# Stepwise mutation of a nanobody against a Chitinolyticbacter SRPBCC protein

A surface that mixes greasy side chains with charged and polar ones poses a chemical problem: a binder must cover the former without stripping the latter of their hydrogen bonds. The site considered here, formed mostly by helices and loops of an SRPBCC family protein from Chitinolyticbacter, was such a surface. All structures and effects on binding described below came from computational prediction, not from experiment.

Target sequence (possibly one domain of the protein): MTTEAQQSDRIERSIVINASRDKVWRSLTHAETFGTWFGAELAGQVFEPGRRVRGRIAICGFEHVFFDVVVDRIEPQQRFSFHWHPYPVDPKVDYTLEQPTRVEFTLADAPDSATLLKVVESGFDGVPPHRRFEAFRMNNQGWQAQLLNISNYAQQQ

Starting nanobody: QVQLQESGGGLVQAGGSLRLSCAASGTGSGIGFMGWYRQAPGKEREFVATISRLGITYYADSVKGRFTISRDNAKNTVYLQMNSLKPEDTAVYYCAVFYFLAGTVSYWGQGTQVTVSS

The predicted pose of the binder on its target:
């Protein structure tokens, strides 16, 4: 039996990528490269702790939606995290007034020199109740798709 | 796996109306946006309209005021009501489904032809 808080506060997804830890790490932490597999325009941006990084979502018709993060931690080849606002699709809402969620990528070794990439997004308890469930559900499926995107990208490097 | 089935295309006189439908089947519970794109001969596929699960709509400038997008979440079906049609609206119309955070259109339909005669 799961509680409502347990089901809705965090998303956890992982994938084994047939690429070295170094290749996966570069795919995560170079902003333009991140934007290539993620689908955001991040050319000329740099991920640094405390820095805001913002870029338009690359899908035509979504010019009102941005990848918009504040970088939290960068621990080389181990951990990359940032804060953002999940599912920020309503142009009439100022999402910077909400509590952010935190996204954390971690890397570990996997058999045959592959890499286990795990993403955790947490803090959904702080999302306003009227949109919390939808934001969680959308990002849960979205992270599953994005892990495939980075896996495909990194394996081709 | 989501499968998309478009219907409602056809031939219509300028000034006329058509209503397109697209039903999504399969595991559609995570679908954030449904929408329509179109491709005229010799042109790139262009955005027409999208609608979120919450009913938030976005339209290309060329169709605002003439086209209305709507959806029925219980049926995972999106509709495009196209009024005041012009020859410039002639194209293959593609249904599209997105998970918000997926980075690309997640699934495309096969397309339905709309032809507007002068």
């Amino acid at each position: 039996m799961t509680t409502e808080a347990q089901q809705s506060d965090r998303i956890e997804r992982s994938i084994v990528i047939n690429a070295s830890r170094d290749k996966v790490w570069r795919s995560l932490t170079h902003a333009e490269t991140f934007g290539t597999w993620f689908g955001a325009e991040l050319a000329g941006q740099v991920f640094e702790p405390g820095r805001r990084v913002r870029g338009r979502i690359a899908i035509c018709g979504f010019e009102h939606v941005f990848f918009d993060v504040v970088v939290d931690r960068i621990e080389p080849q181990q951990r990359f995290s940032f804060h953002w606002h999940p599912y920020p699709v309503d142009p009439k809402v100022d999402y910077t007034l909400e509590q952010p969620t935190r996204v954390e990528f971690t890397l570990a070794d996997a058999p045959d020199s592959a890499t286990l990439l795990k993403v955790v997004e947490s803090g959904f308890d702080g999302v306003p109740p009227h949109r919390r469930f939808e934001a969680f559900r959308m990002n849960n499926q979205g992270w599953q798709a994005q892990l495939l995107n980075i896996s495909n990208y990194a394996q081709q490097q | 796996q989501v499968q998309l089935q478009e219907s409602g295309g056809g031939l219509v006189q300028a000034g006329g109306s058509l209503r397109l439908s697209c039903a999504a089947s399969g595991t559609g519970s995570g679908i954030g946006f449904m929408g329509w794109y179109r491709q005229a001969p010799g042109k790139e596929r262009e955005f027409v309209a999208t609608i979120s699960r919450l009913g938030i709509t976005y339209y290309a400038d060329s169709v605002k005021g003439r086209f209305t997008i709507s959806r029925d979440n219980a049926k995972n079906t999106v509709y495009l009501q196209m009024n005041s049609l012009k020859p410039e609206d002639t194209a293959v119309y593609y249904c599209a489904v997105f998970y918000f955070l997926a980075g690309t259109v997640s699934y495309w339909g096969q397309g339905t032809q709309v032809t507007v005669s002068s």

Residues were numbered sequentially along each chain, without an antibody numbering scheme. Each mutant was built on, and compared with, the best nanobody so far, termed the working design. The starting nanobody had no reliably modelled position on the target, so its contacts could not be assigned.

## 1. Position 32

The first mutant carried arginine in place of Gly32, in CDR1. It underperformed in silico and was set aside. Its placement remained uncertain, so no contact explained the result, although a long, charged side chain may have been hard to fit where glycine had none.

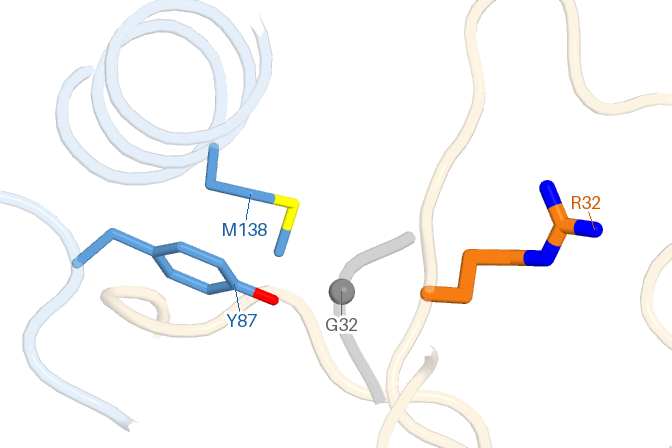
Arginine (orange) in place of Gly32 (gray), with target residues Tyr87 and Met138 (blue). Dashes in these pictures mark polar contacts in a single prediction; the text counts only contacts that most of the models share.

## 2. Position 58

Lysine in place of Tyr58 exchanged an aromatic ring in CDR2 for a flexible positive charge. The ranking hardly moved, and tyrosine was retained. Neither version docked convincingly enough to reveal a role for this residue.

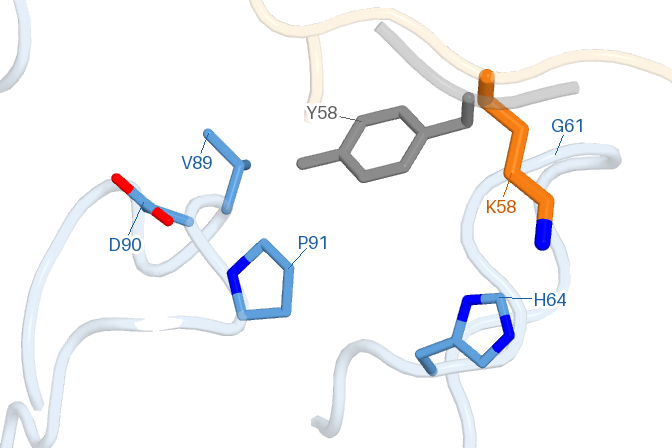
Lysine in place of Tyr58, with target Gly61, His64, Val89, Asp90 and Pro91.

## 3. Position 99

Histidine in place of Tyr99 put a smaller, more polar ring in CDR3. The mutation was predicted to be harmless but offered no gain, and it was not kept. The binding mode was still unresolved.

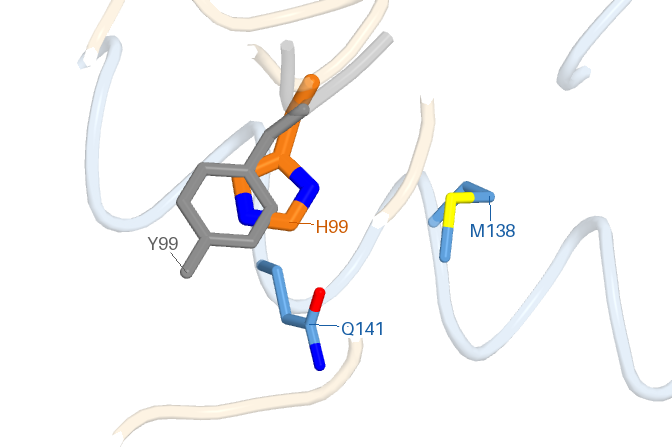
Histidine in place of Tyr99, with target Met138 and Gln141.

## 4. Position 52

Phenylalanine in place of Ser52 introduced a bulky hydrophobic group into CDR2. This mutant ranked worse and was dropped. The ring may have been too large or too nonpolar, but no dependable model of the complex emerged to show which.

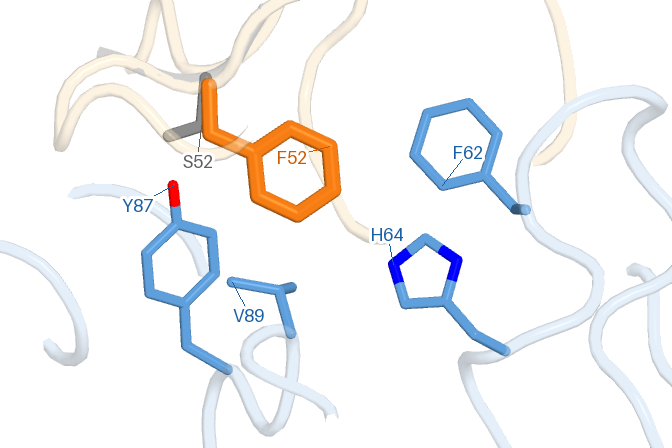
Phenylalanine in place of Ser52, with target Phe62, His64, Tyr87 and Val89.

## 5. Position 52

Glutamine in place of Ser52 preserved polarity while extending the side chain. It came out level with the working design, again without a settled orientation, and serine stayed.

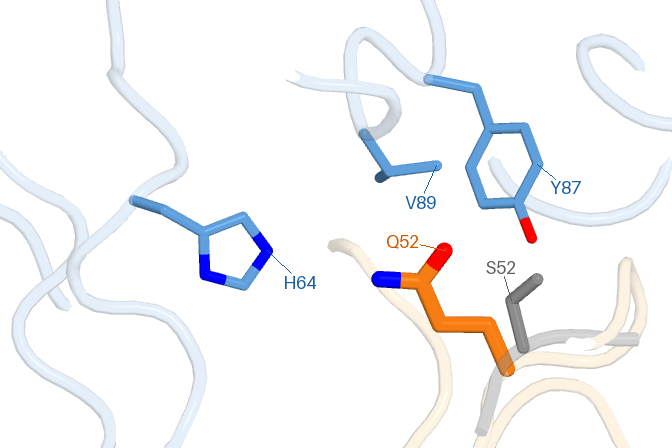
Glutamine in place of Ser52, with target His64, Tyr87 and Val89.

## 6. Position 54

Tyrosine in place of Leu54 enlarged another CDR2 residue and added a hydroxyl. The change was predicted to be harmful and was discarded. With the nanobody's position still in doubt, the cause was unclear.

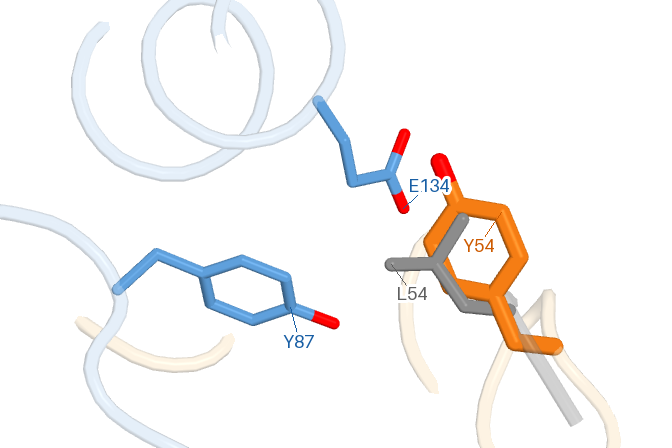
Tyrosine in place of Leu54, with target Tyr87 and Glu134.

## 7. Position 52

Asparagine in place of Ser52 supplied an amide with a shorter reach than that of glutamine. The mutant came out ahead in the prediction and became the working design. The complex could now be modelled with confidence, and Asn52 lightly brushed target Tyr87 and Val89. Such faint contact explained little. Taken with the serine, phenylalanine and glutamine versions, however, the result suggested that a compact amide had a suitable size and polarity here.

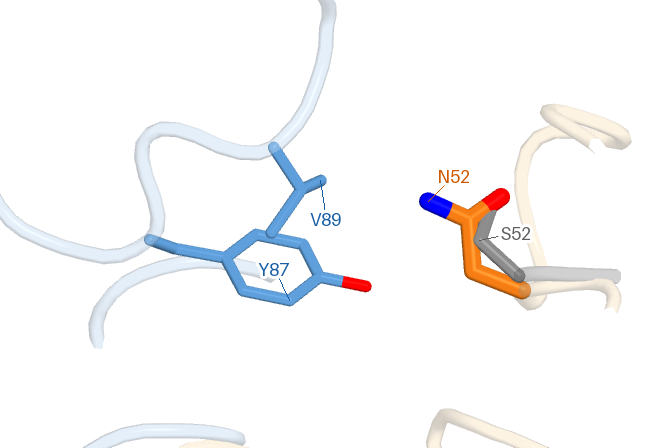
Asparagine in place of Ser52, with target Tyr87 and Val89.

## 8. Position 98

The next mutant had methionine in place of Phe98, a CDR3 residue that rested against target Phe62. It ranked worse, so phenylalanine was kept. The model lost its well-defined docking, which suggested that contact between the aromatic rings helped to locate the nanobody in a way that a flexible chain could not.

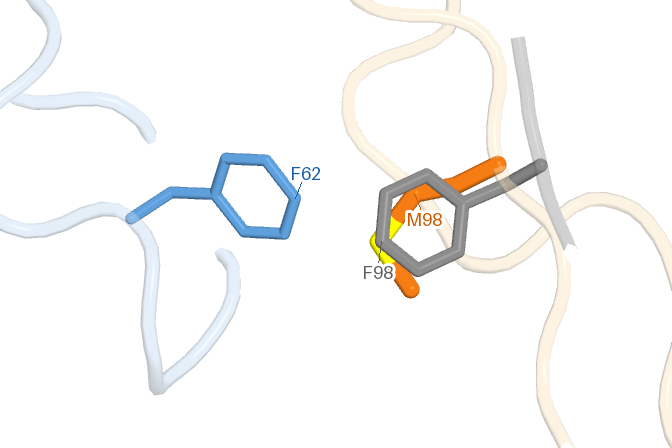
Methionine in place of Phe98, with target Phe62.

## 9. Position 31

Aspartate was introduced in place of Ile31, a CDR1 residue that only grazed target Arg137 and Met138. The modelled interface improved, and the mutation was carried forward. Asp31 lay against target Arg137 and Gln141 and formed a hydrogen bond with the latter. A carboxylate probably suited this polar, positively charged spot better than a hydrocarbon did.

Other contacts shifted too. Nanobody Leu54 came to rest on target Glu134, while nanobody Phe33 and Ile56 parted from target Val89 and Asp90, respectively. The backbone of nanobody Ala102 lost its hydrogen bond to target Asn149.

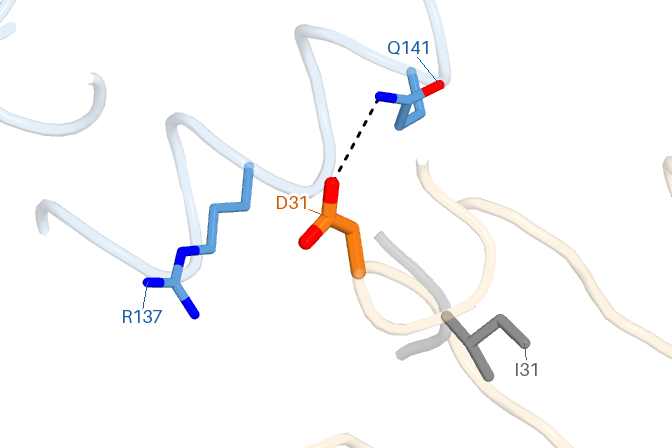
Aspartate in place of Ile31, with target Arg137 and Gln141.

## 10. Positions 54 and 100

This mutant combined glutamate in place of Leu54 with leucine in place of Phe100. Leu54 had touched target Glu134, and Phe100, in CDR3, had nestled among target Phe62, Val65, Tyr87, Val89 and Met138. The pair outperformed the working design in silico, and both were adopted.

Leu100 kept the same hydrophobic neighbours with a smaller side chain. Glu54 formed a salt bridge with target Arg137 but also sat against the similarly charged Glu134, which lost its salt bridge to nanobody Arg53. The electrostatic trade was therefore mixed, and neither mutation could be credited on its own.

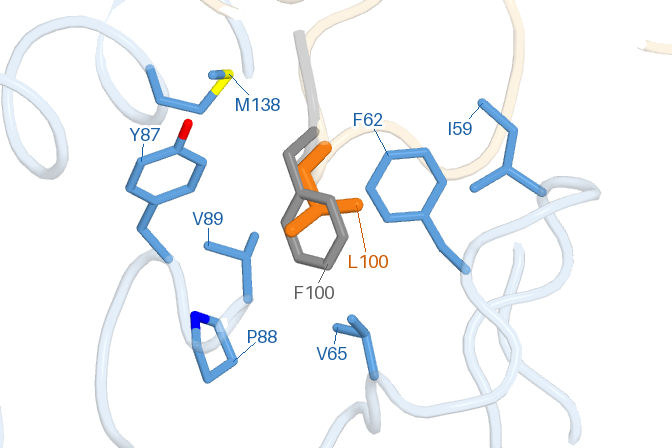
Leucine in place of Phe100, with target Ile59, Phe62, Val65, Tyr87, Pro88, Val89 and Met138.

## 11. Position 99

Histidine in place of Tyr99 was tested again, now that the tyrosine lay along target Met138, Gln141 and Gly142. This time the mutant ranked far worse and was rejected. His99 touched the same residues, but nanobody Asp31 lost its hydrogen bond to target Gln141. The larger ring may have covered this helical surface more fully and supported that bond. The earlier neutral result probably reflected a nanobody with no defined interface to lose.

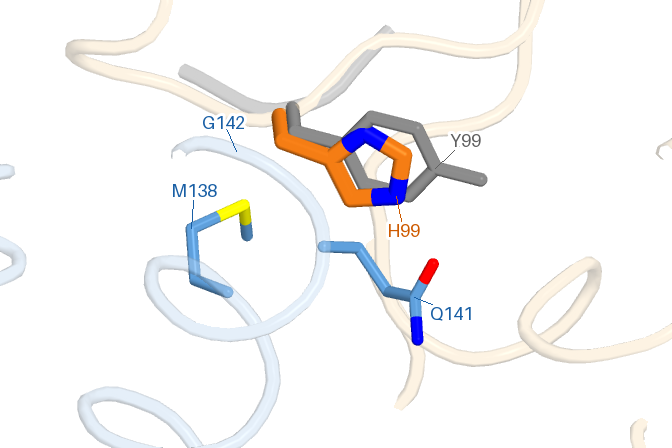
Histidine in place of Tyr99, with target Met138, Gln141 and Gly142.

## 12. Position 102

Glutamine was put in place of Ala102, a CDR3 residue that touched target Gln146 and hydrogen-bonded to it through the backbone. The predicted ranking was essentially unchanged, and alanine remained. Gln102 preserved the contact but not the hydrogen bond. The position appeared to have room for a longer side chain without rewarding it.

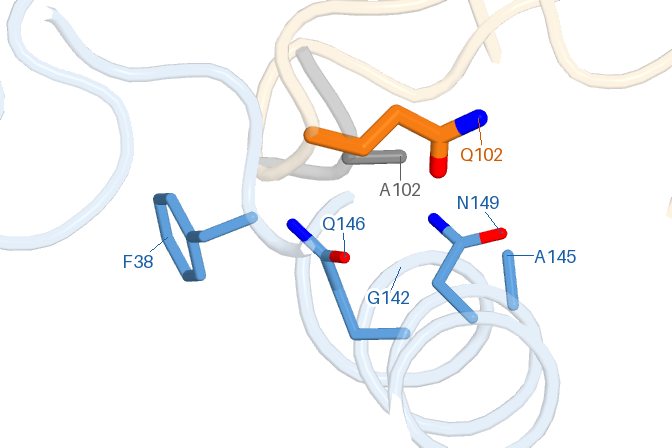
Glutamine in place of Ala102, with target Phe38, Gly142, Ala145, Gln146 and Asn149.

## 13. Position 98

Lysine was tried in place of Phe98, whose ring by then leaned on both Ile59 and Phe62 of the target. The modelled interface deteriorated, and the mutant was abandoned. Lys98 reached the same partners, but nanobody Asp31 lost its contact and hydrogen bond with target Gln141, and nanobody Ala102 its backbone bond to target Gln146. Since uncharged methionine had also fallen short, the missing ring was the likely common cause, perhaps compounded here by a charge against a greasy surface.

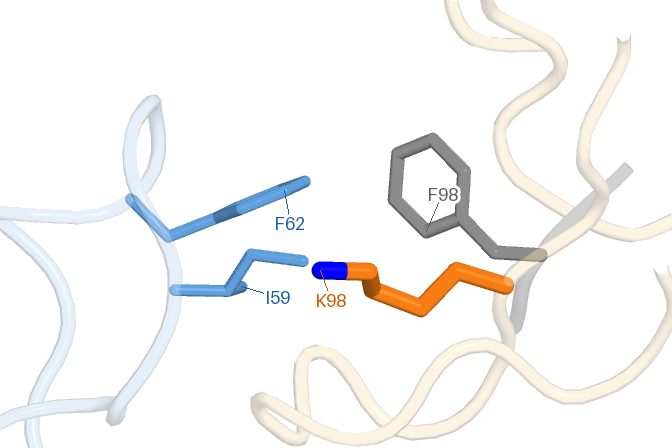
Lysine in place of Phe98, with target Ile59 and Phe62.

## 14. Position 100

Tyrosine was placed where Leu100 had been, among target Phe62, Val65, Tyr87, Val89 and Met138. It came out behind in the prediction, leaving leucine in the working design. Tyr100 picked up target Ile57 and Pro88 but lost Phe62. Phenylalanine had kept that contact, so the added length and polarity of the hydroxyl may have displaced the ring within this hydrophobic pocket.

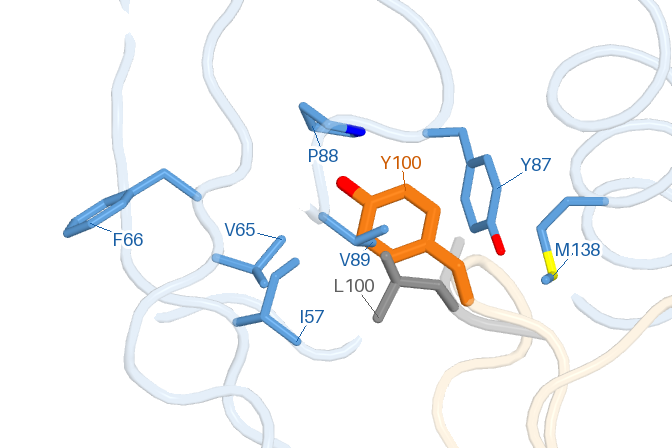
Tyrosine in place of Leu100, with target Ile57, Val65, Phe66, Tyr87, Pro88, Val89 and Met138.

## 15. Position 101

Asparagine was introduced in place of Leu101. This CDR3 leucine contacted target Phe38, Trp84, Asn139, Gly142 and Trp143, and its backbone hydrogen-bonded to target Gln146. The mutant outperformed the working design by a wide margin in silico and replaced it.

Asn101 gave up Phe38 and Trp143, retained the other interactions and added a hydrogen bond to the backbone of target Asn139. Nanobody Gly103 gained a backbone-to-backbone bond with target Ala58, and framework Tyr37 came against target Cys60. In exchange, nanobody Leu100 lost target Val65 and Met138, and nanobody Ala102 lost its bond to target Gln146. The amide probably satisfied a polar backbone group that leucine could not, letting CDR3 settle differently despite the aromatic surroundings.

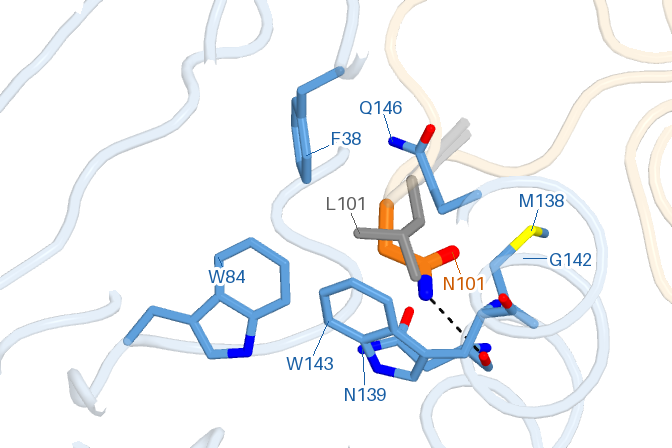
Asparagine in place of Leu101, with target Phe38, Trp84, Met138, Asn139, Gly142, Trp143 and Gln146.

## 16. Positions 103 and 104

Alanine in place of Gly103 was paired with isoleucine in place of Thr104, both in CDR3. Gly103 had formed backbone-to-backbone hydrogen bonds with target Phe38, Ala58 and Ile59, whereas Thr104 had only skimmed those residues, Gly39 and Asn149. Together the mutations were predicted to be harmful, and neither was kept.

Ala103 pressed against target Gly39, Ile57 and Ile59 but held only the bond to Phe38, while Ile104 touched Gly39. Nanobody Tyr37 lost its contact and hydrogen bond with target Cys60. Nanobody Leu100 regained target Val65, and the salt bridge from nanobody Glu54 to target Arg137, absent in the working design, reappeared. Added bulk may have pushed the backbones apart, although the roles of the two mutations were not separated.

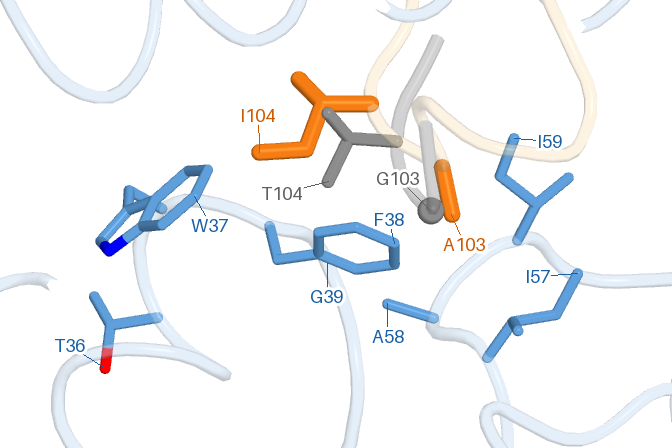
Alanine in place of Gly103 and isoleucine in place of Thr104, with target Thr36, Trp37, Phe38, Gly39, Ile57, Ala58 and Ile59.

## 17. Position 28

Asparagine was tested in place of Gly28, a CDR1 residue at the fringe of target Gln141. The change was predicted to be neutral and was not adopted. Asn28 made firmer contact with Gln141, but nanobody Asp31 lost its hydrogen bond to that residue. Elsewhere, nanobody Glu54 hydrogen-bonded to target Tyr87, nanobody Tyr58 bonded to the backbone of target Val89, and nanobody Leu100 reached target Pro88. The gains and the loss may have cancelled.

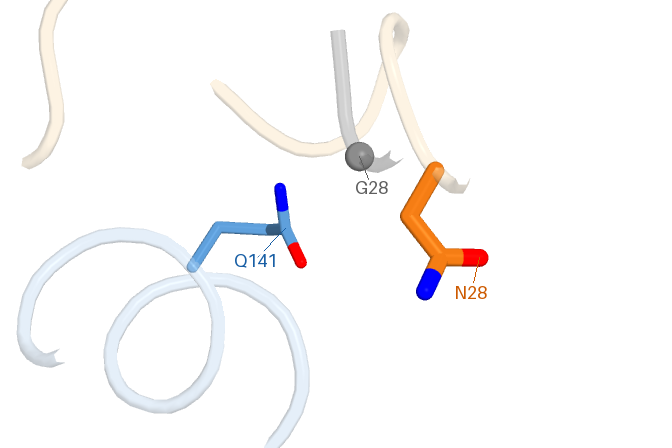
Asparagine in place of Gly28, with target Gln141.

## The resulting design

Mutant 15 was the best overall, carrying Asp31, Asn52, Glu54, Leu100 and Asn101. It ranked far better than the starting nanobody, and its interface was predicted with confidence.

Final nanobody: QVQLQESGGGLVQAGGSLRLSCAASGTGSGDGFMGWYRQAPGKEREFVATINREGITYYADSVKGRFTISRDNAKNTVYLQMNSLKPEDTAVYYCAVFYLNAGTVSYWGQGTQVTVSS

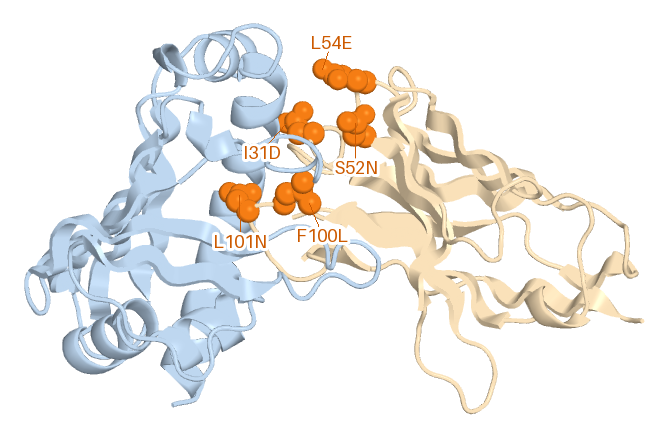
The final complex, with the target in pale blue, the nanobody in pale orange and the side chains that differ from the start as orange spheres.

## What the predictions favored

The predictions favored hydrophobic cover around target Phe62. An aromatic ring at nanobody position 98 met target Ile59 and Phe62, and a nonpolar residue at 100, finally leucine, met Phe62, Tyr87 and Val89. Nanobody Phe33, Phe47, Thr50 and Tyr58 also gathered around Phe62. Along the helix bearing target Met138 and Gly142, tyrosine was preferred at nanobody position 99.

Around this core, the models favored short polar side chains. In the final complex, nanobody Asn101 hydrogen-bonded to the backbone of target Asn139, and nanobody Asn52 to target Tyr87. Nanobody Asp31 formed a salt bridge with target Arg137 and a hydrogen bond with Gln141. Glycine at nanobody position 103 allowed close backbone pairing with target Phe38, Ala58 and Ile59. The case for nanobody Glu54 was less certain: it was never tested alone, and it ended beside target Glu134 without its salt bridge.

The changes to avoid, according to the predictions, were methionine or lysine at 98, histidine at 99, tyrosine at 100 and combined enlargement of 103 and 104. Arginine at 32 and aromatic rings at 52 or 54 were also disfavored, though tested only before the nanobody had a defined binding mode.